# Side-chain preferences of a minibinder against an actinomycete ester cyclase

A histidine set among leucines is the most distinctive residue of the site considered here, on an ester cyclase from Actinomycetes. Its ring offers a hydrogen-bonding partner on an otherwise nonpolar patch, from which the site extends across several loops to an arginine-bearing helix. The binder is a helical minibinder of 64 residues. All structures and outcomes described here are computed, and none has been checked by experiment.

Target sequence: MTTGSTASERNRLHLDLGHKGTTLNRESALRLMEHFLAAYNEGEPKHLDHCLHPDYRHPNPAAERGIEGMRAAVRRWAASVEDLRLTLDDLVVEGDKVVARMTFSGRQVGTILGIPPSGERFSVGLIDIFLVEDGLFARHWDQMDLLGLHRQLGALPA

Starting binder sequence: SREMFEKLKKQVLEAAEDVDDNREAGAIVKKVFKDNNAPDNEEAIYEIIEIWQSEQVIKQALSQ

Co-folded model of the target and the binder:
């Protein structure tokens, strides 16, 4: 007997327990994040196939980026940054969303964001928000400390 | 092609020189690609937007 709720919520909670393979939780979110981090840390875009939805979209106010655009981004960063490292500092899971606070670091040896090679090391924070559909990241919003990055790479006037 | 990329990039940066709104910049990128009959190249579009965004970071830092 359920109290104060419509019958669907209590019964659906029992039914939802039967769908564990599709339910987002901390463990499944961490597995997705491990593949995402590995794509950058190993410089291997194929890892994205294990964490990004086939219809993946990076909703950017200026332009959207799909899964091939994300593969290209991994290739560009891996080619331009020596000792590239993306680390997961914090993880929050709520509903169908994953929030990842991360640190992105390395030494710039190629052009990134239009910045000429500097040879400088950098370490900057970023926060990504992912929407999960069908057990995979389907959408992605992010904010990176771009000002800090430019300062560390010597791309700002003194 | 590289030659086309540089052409599109220059046109975007010139047309969006005084723009500080990401949505407006995105509209300019779309218009520049359309006006040049450029193929839909997601990587090129996003790379040009990133370059424009980097220039906005520099401009803002210089105004401080």
């Amino acid at each position: 007997m359920t109290t104060g709720s419509t019958a669907s919520e209590r019964n659906r909670l029992h039914l939802d327990l039967g769908h564990k393979g599709t339910t987002l939780n901390r463990e499944s979110a961490l597995r997705l994040m491990e593949h995402f981090l590995a794509a950058y840390n190993e410089g291997e875009p194929k890892h994205l196939d294990h964490c990004l939805h086939p219809d993946y979209r990076h909703p950017n106010p200026a332009a959207e980026r799909g899964i091939e655009g994300m593969r290209a981004a991994v290739r560009r960063w891996a080619a331009s940054v020596e000792d590239l490292r993306l680390t997961l500092d914090d993880l929050v899971v709520e509903g169908d969303k994953v929030v990842a606070r991360m640190t992105f670091s390395g030494r710039q040896v190629g052009t990134i964001l239009g910045i000429p090679p500097s040879g400088e090391r950098f370490s900057v924070g970023l926060i990504d928000i992912f929407l999960v559909e069908d057990g995979l990241f389907a959408r992605h919003w992010d904010q990176m400390d771009l000002l800090g990055l430019h300062r560390q790479l010597g791309a700002l006037p003194a | 092609s590289r030659e086309m990329f540089e052409k599109l990039k220059k046109q975007v940066l010139e047309a969006a020189e005084d723009v500080d709104d990401n949505r407006e910049a995105g509209a300019i990128v779309k218009k520049v690609f359309k006006d040049n009959n450029a193929p839909d190249n997601e990587e090129a579009i996003y790379e040009i937007i990133e370059i424009w965004q980097s220039e906005q970071v520099i401009k803002q830092a210089l105004s401080q």

The binder presents mainly its third helix. The early turns meet the target's Ala62, Arg65 and Arg76, the middle crosses its Leu113, and the far end reaches His150 and the neighbouring leucines. Each variant is made from, and compared with, the best design so far, called the parent.

## The middle and far end of the third helix

With E50M, predicted affinity is far lower. The parent's Glu50 forms a salt bridge with target Arg76 and rests against target Leu113. Methionine could supply a similar nonpolar contact but has no charge, and the variant cannot be placed reliably on the target. As the mutation is made alone, it suggests that the carboxylate matters here.

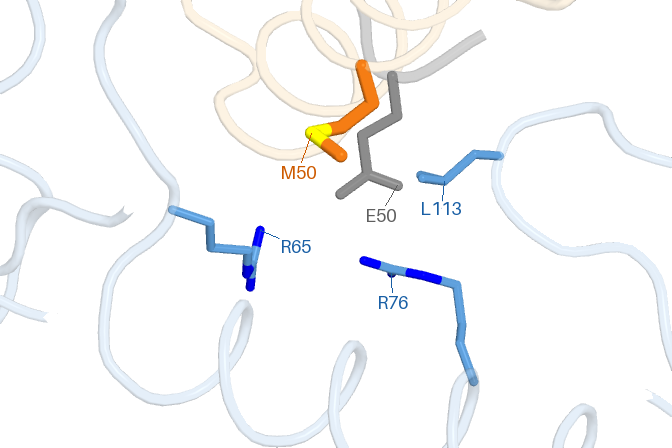
Binder mutation E50M, with the old side chain in gray, the new one in orange, and target Arg65, Arg76 and Leu113 in blue. The close-ups each come from a single predicted structure, whose polar contacts are dashed; the description keeps to bonds found in a majority of the models.

Combining E50Y with V57Q also lowers predicted affinity sharply. In the parent, Val57 nestles among target Leu146, Leu147 and His150. Glutamine brings a polar amide to this greasy patch, while tyrosine removes the acid facing target Arg76. No dependable binding geometry emerges, and either mutation could be responsible.

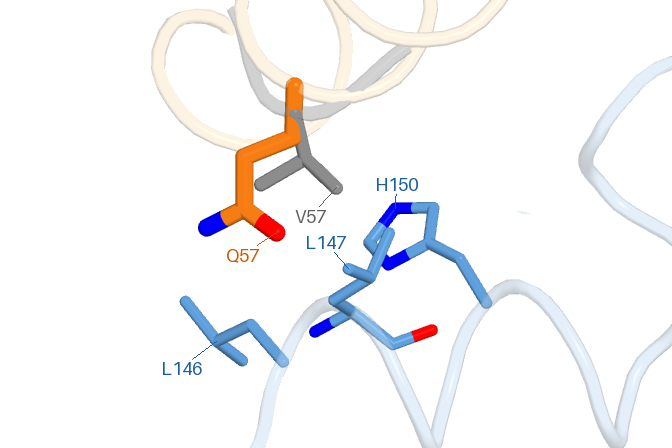
V57Q beside target Leu146, Leu147 and His150, with the variant laid onto the parent's pose.

The single mutation A61L gives a much lower predicted affinity. Binder Ala61 touches target Leu156 in the parent, whereas the leucine variant has no well-defined placement. Both side chains are nonpolar, so size is the likely difficulty: the helix may lie too close to the target to admit much more than a methyl group.

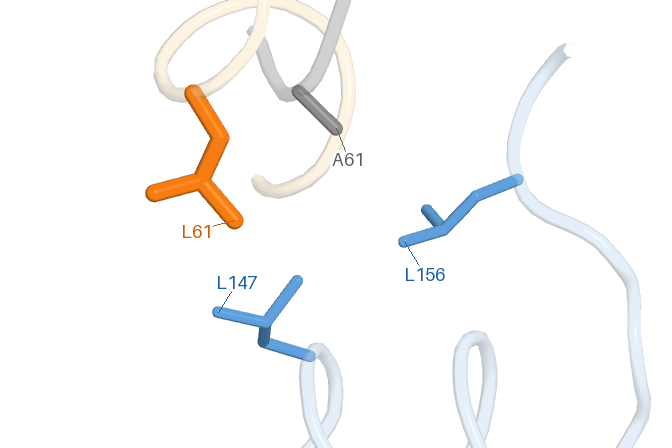
A61L with target Leu147 and Leu156.

Predicted affinity falls steeply when V57R and I58S are made together. The parent's Val57 and Ile58 both lean on target His150, and the valine also reaches target Leu146 and Leu147. Arginine would put a charge among those leucines, and serine would take away nonpolar cover from the histidine, although the modelled complex is too uncertain to show either effect.

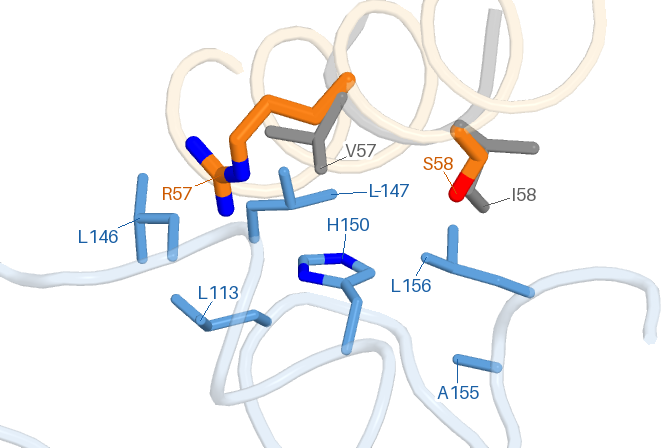
V57R and I58S superposed on the parent's pose, near target Leu146, Leu147, His150 and Leu156.

A variant carrying E47R and A61L is likewise far below the parent in predicted affinity. Binder Glu47 has no steady partner on the target, and the variant's own contacts cannot be assigned. Since A61L alone causes a large loss, presumably by crowding target Leu156, this result says little about the charge reversal.

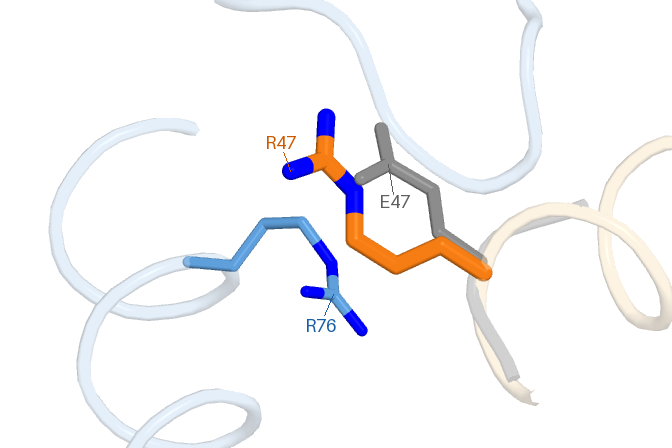
E47R and target Arg76, with the variant placed in the parent's pose.

For N22S with E50N, predicted affinity is again much lower. The parent's Asn22, on the second helix, only grazes target Pro61 and Ala62, while its Glu50 pairs with target Arg76. The variant finds no convincing position. The two mutations are not separated, but the loss fits the idea that a neutral amide is a poor substitute for the acid.

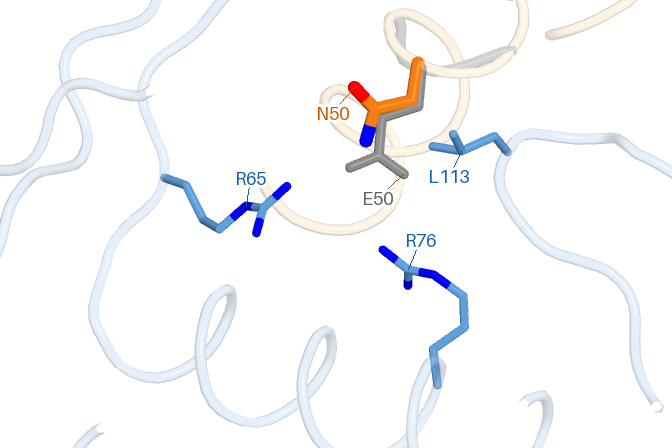
E50N overlaid on the parent's pose, with target Arg65, Arg76 and Leu113.

Pairing E50N with A61G produces another large drop in predicted affinity. The binder gives up both the charge that meets target Arg76 and the methyl group that meets target Leu156, and its placement becomes uncertain. Glycine also tends to destabilize helices, but its cost cannot be judged apart from that of E50N.

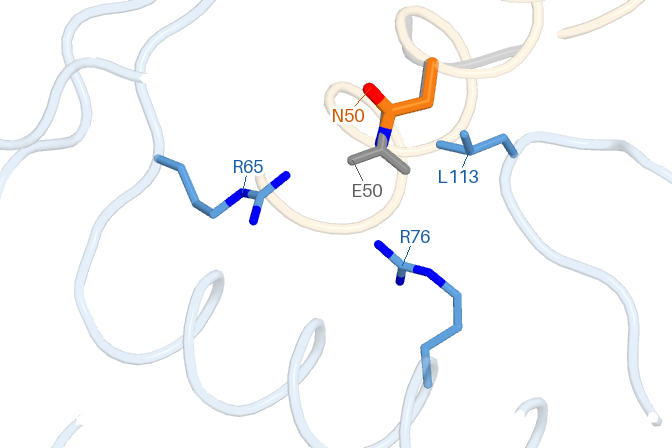
E50N from this double mutant, set in the parent's pose beside target Arg65, Arg76 and Leu113.

## The helix flanks and the target's loops

The triple mutant I45S, I51Q and S54H has lower predicted affinity, though the loss is less severe than the preceding ones. In the parent, Ile45 brushes target Ala63, and Ile51 brushes target Leu113 and Gly114. Binder Ser54 is more closely engaged, hydrogen bonding to the target's Leu113 backbone and to His150. A histidine may fit poorly in the space this small hydroxyl occupies, but there is no trustworthy structure from which to apportion the loss.

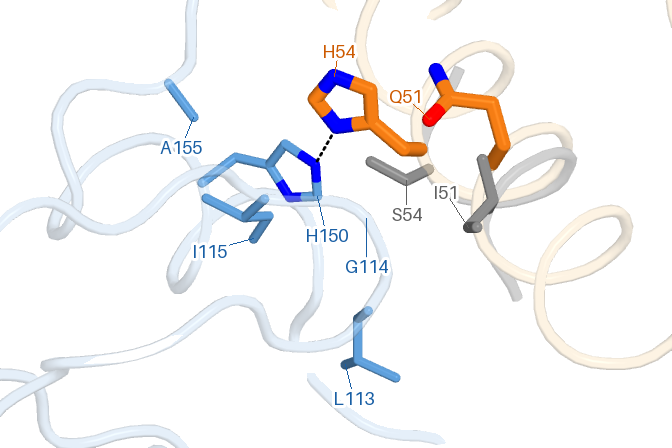
S54H and I51Q near target Leu113, Gly114, Ile115 and His150.

Together, R23Y, E47I and E50V leave predicted affinity far lower. The parent's Arg23 lies against target Pro61, and its Glu47 makes no lasting contact. Valine at binder position 50 cannot form the salt bridge to target Arg76, which is a plausible cause given E50M. The variant's contacts are unresolved, so the other mutations remain hard to assess.

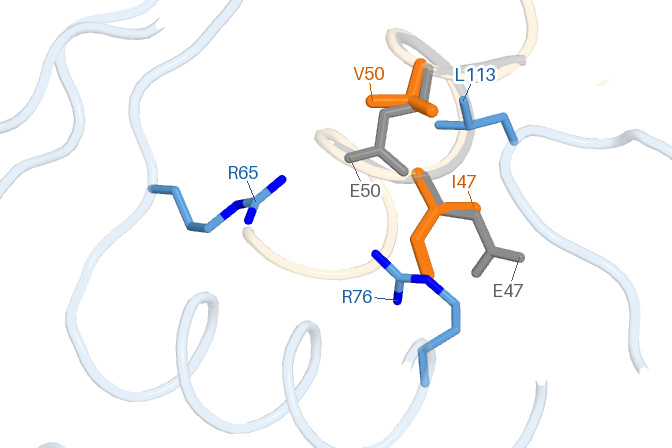
E50V and E47I mapped onto the parent's pose, with target Arg65, Arg76 and Leu113.

A large fall in predicted affinity follows E43M with S54D. Binder Glu43 ordinarily touches target Ala72 and forms its own salt bridge with target Arg76, a pairing that methionine cannot keep. Aspartate at binder position 54 lacks serine's hydrogen-bond donor and would be costly to bury beside target Leu113. Both explanations are inferences, as the binder has no settled orientation.

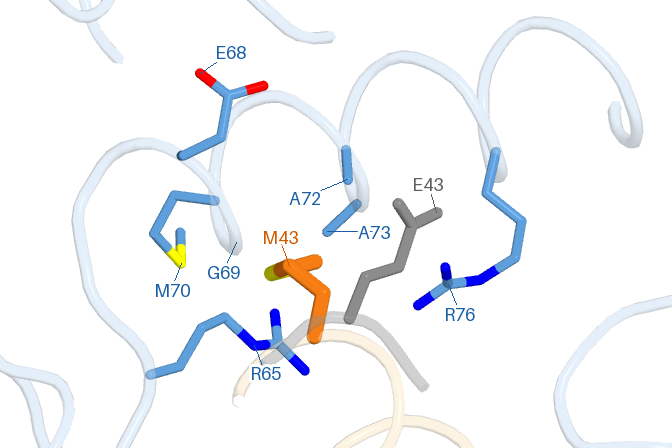
E43M in the parent's pose, among target Arg65, Gly69, Ala72 and Arg76.

With R23I and E42K, predicted affinity is essentially unchanged. Binder Ile23 touches target Pro61 as the arginine did. Binder Glu42 lay against target Arg65 and hydrogen bonded to the Gly66 backbone, whereas Lys42 lies along target Glu64 and Glu68. The binder's Tyr46 also stops resting on target Arg65. This edge seems able to trade one set of contacts for another, and the starting design remains the parent.

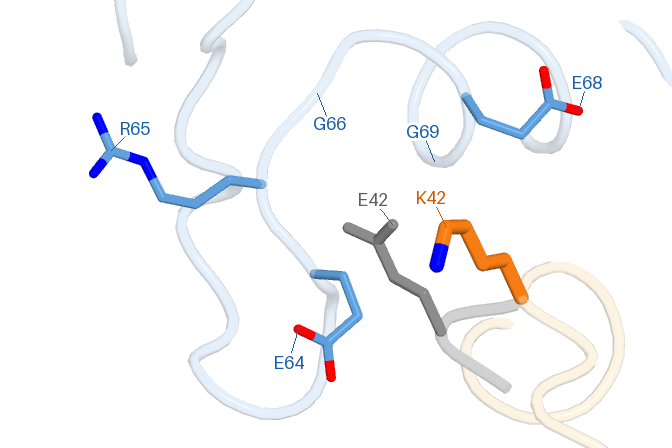
E42K with target Glu64, Arg65, Gly66 and Glu68.

The pair S54Y and I58K lowers predicted affinity greatly. In the parent, Ser54 bridges target Leu113 and His150, with binder Ile58 against the same histidine. Tyrosine is probably too bulky for the serine's place, and lysine puts a charge where the contact was nonpolar. The prediction offers no reliable arrangement in which to distinguish these effects.

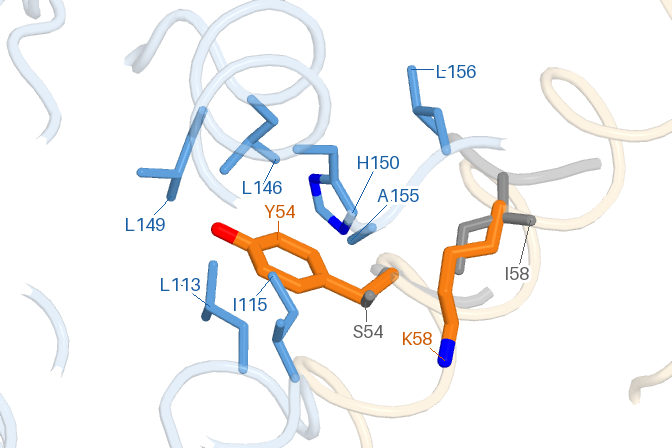
S54Y and I58K laid over the parent's pose, near target Leu113, Leu146, His150 and Ala155.

## Around the target's Asn60 to Arg65 loop

On its own, I49F makes predicted affinity far higher. Binder Ile49 reaches only target Ala62, while Phe49 covers both Pro61 and Ala62. Other contacts form as well: binder Asn22 with target Pro61, binder Ile45 with target Ala62, and binder Gln53 with target Leu146. Aromatic faces associate well with proline rings, and the broader side chain appears to seat the helix more snugly. This variant becomes the parent.

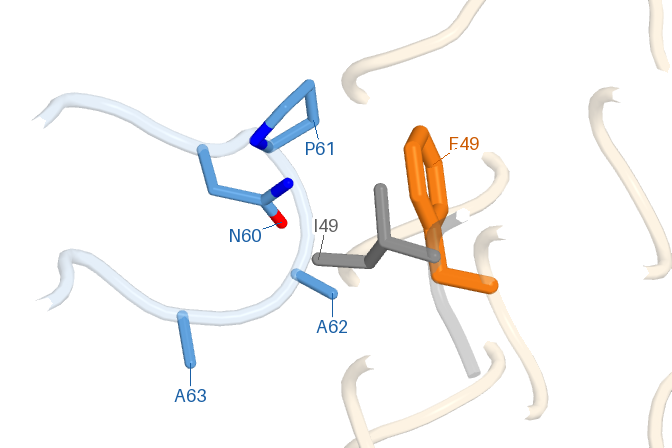
I49F against target Asn60, Pro61, Ala62 and Ala63.

Adding R23L and Y46H raises predicted affinity further. Binder Arg23 scarcely reaches target Pro61 in the parent, but Leu23 settles against target Pro59 and Asn60. Binder His46 exchanges the tyrosine's contacts with target Asn60 and Arg65 for a hydrogen bond to target Arg76.

The surroundings shift too. Binder Asp40 gains a salt bridge to target Arg65, and binder Lys30 moves from target Ala62 to Pro61, close to the like charge of that arginine. The binder's Asn22 and Phe49 both lose touch with the proline. The new polar pairings and the leucine's contacts may outweigh these costs, though neither mutation can be credited alone. Both are carried forward.

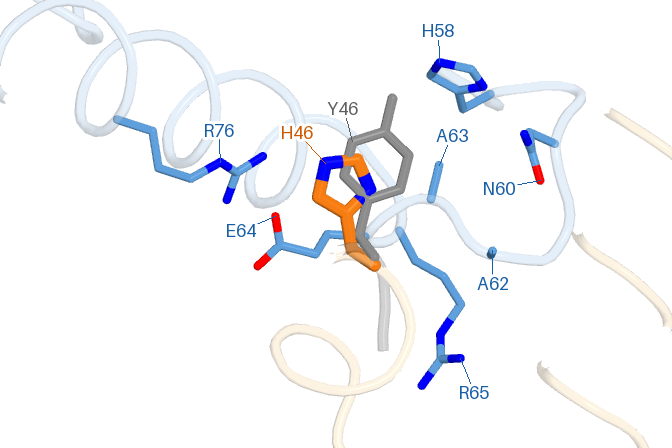
Y46H with target His58, Asn60, Arg65 and Arg76.

When F49G and E50W are introduced, predicted affinity is far lower. In this parent, Phe49 lies on target Asn60 and Ala62, and Glu50 on target Leu113. Glycine removes the ring that proved favourable, and tryptophan replaces the neighbouring acid with a large neutral group. The binder is no longer positioned with any certainty, and both changes plausibly contribute.

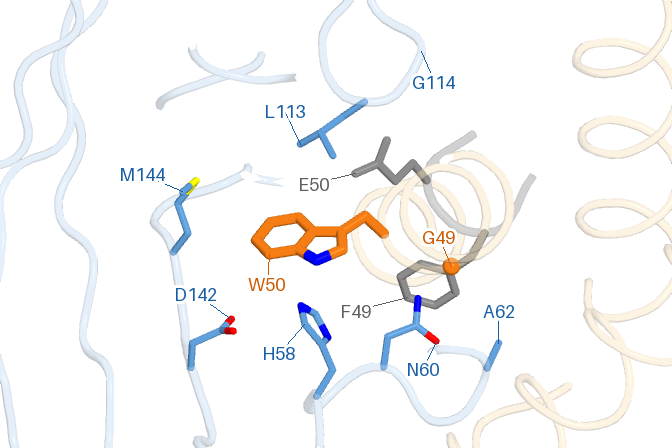
E50W and F49G near target Asn60, Ala62, Leu113 and Gly114.

The combination of L23E, I45K and H46M yields higher predicted affinity. Binder Met46 gives up the histidine's hydrogen bond to target Arg76, fits among target His58, Asn60, Ala63 and Gly69, and makes a backbone hydrogen bond with Asn60. Binder Lys45 trades the isoleucine's contact with target Ala62 for a salt bridge to Glu64. Binder Glu23 loses the leucine's contacts and only skims target Pro61.

Elsewhere, binder Val29 and Glu42 gain contact with target Ala62 and Ala63, respectively, and binder Lys30 leaves the vicinity of target Arg65. Against this, binder Glu42 loses a salt bridge to that arginine, and binder Asp40 approaches the like-charged target Glu64. The flexible methionine and the new ion pair are likely sources of the gain, although neither is isolated. All three mutations pass into the new parent.

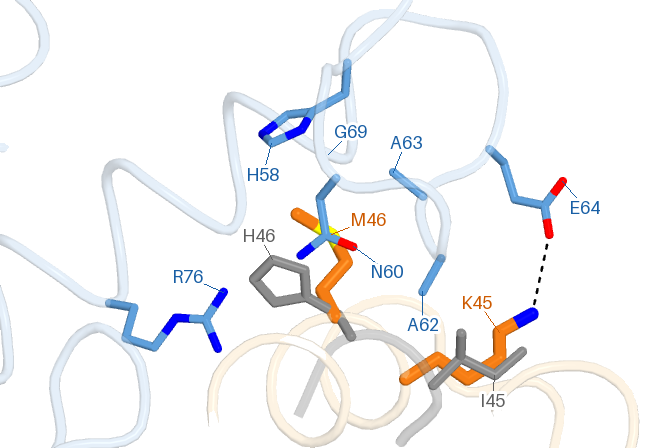
H46M and I45K among target His58, Asn60, Ala63, Glu64 and Gly69.

## The surface around target Leu113

With E50A, S54H and I58Y, predicted affinity drops a long way. Binder Ala50 still touches target Leu113. Binder His54 keeps the serine's contact with target Gly114 and its hydrogen bond to His150, and adds Pro116. Binder Tyr58, however, leaves target His150 for Ala155, Leu156 and Pro157. At the same time, binder Val57 loses target Leu147, binder Ala61 slips from target Leu156 to Pro157, and binder Met46 loses its backbone hydrogen bond. The larger side chains may displace the helix, and the missing acid may add to the loss, even though this parent's Glu50 shows no salt bridge.

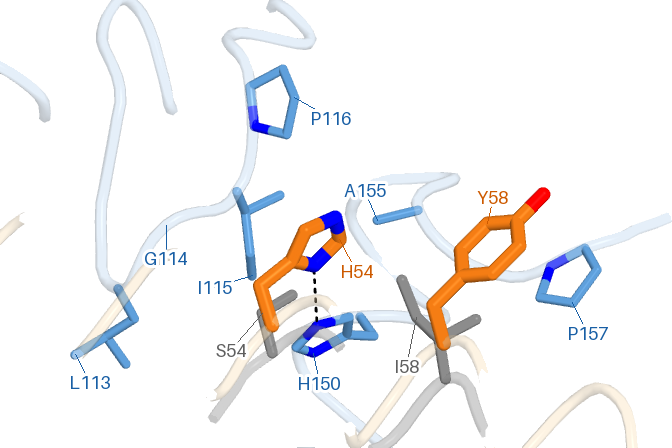
S54H and I58Y with target Gly114, Pro116, His150, Ala155 and Pro157.

The variant with E42D, E50D and Q53I has lower predicted affinity. Binder Asp42 retains the glutamate's contacts and adds a hydrogen bond to the backbone of target Arg65, but sits near the negative charge of target Glu64. Binder Asp50 stays on target Leu113 while gaining a hydrogen bond to Asn60 and a salt bridge to Arg76. Binder Ile53 largely loses the glutamine's contact with target Leu146. Repulsion and looser packing may outweigh the added bonds, but the contacts do not clearly explain the result.

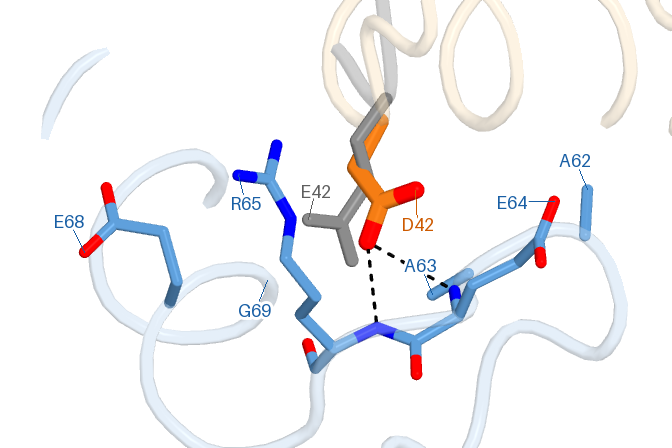
E42D beside target Ala63, Glu64, Arg65 and Glu68.

Predicted affinity stays about level with E43D, F49W and E50D. Binder Asp43 exchanges contact with target Ala72 for a salt bridge to Arg76. Binder Trp49 covers target Asn60 and Pro61, as phenylalanine does, and extends to Ala62. Binder Asp50 keeps target Leu113 and hydrogen bonds to Asn60. Each mutation preserves the acidic or aromatic character of its position, which may be why the set is tolerated. The parent is retained.

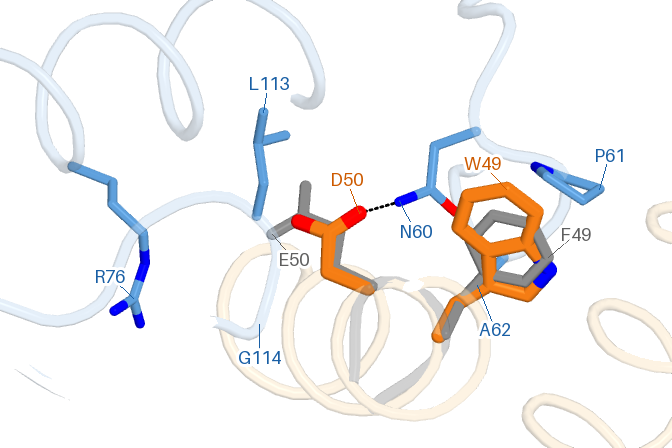
F49W and E50D with target Asn60, Pro61, Ala62, Arg76 and Leu113.

## The interface as a whole

The best design is the one produced by L23E, I45K and H46M. It differs from the start by R23E, I45K, Y46M and I49F, has a far higher predicted affinity, and forms a confidently modelled interface.

Its sequence is: SREMFEKLKKQVLEAAEDVDDNEEAGAIVKKVFKDNNAPDNEEAKMEIFEIWQSEQVIKQALSQ

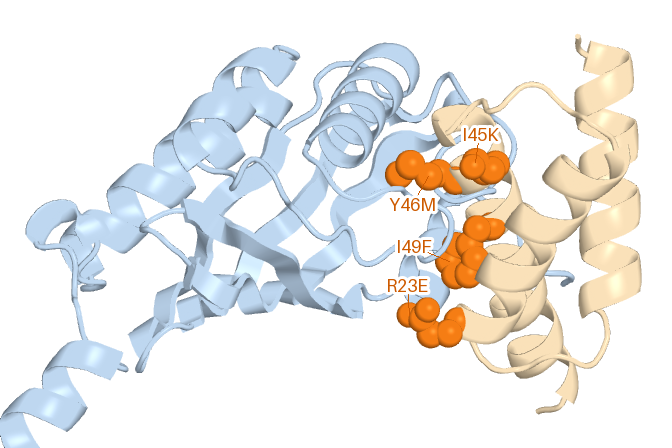
The whole final complex, with the target in pale blue, the binder in pale orange, and side chains that differ from the start as orange spheres.

The predictions favor a helix that engages the target's Asn60 loop at one end and its His150 patch at the other. At the loop, the clearest preference is for an aromatic ring at binder position 49: phenylalanine gives the only gain traced to a single mutation, and tryptophan is tolerated in combination. Methionine at binder position 46 and lysine at 45, facing target Glu64, are favoured as part of a group. Binder positions 23 and 42 appear more permissive.

In the middle of the helix, the predictions favor an acid at binder position 50, near target Leu113 and Arg76. Every variant with a neutral residue there fares much worse, although the salt bridge itself is absent from the best design's model.

At the His150 patch, they favor a small serine at binder position 54, nonpolar valine and isoleucine at 57 and 58, and alanine at 61. Only the last is probed by a single mutation, so the other preferences rest on combined changes. On this evidence, the changes to avoid are removing the ring at 49, neutralizing 50, enlarging 54 or 61, and placing polar or charged side chains at 57 and 58.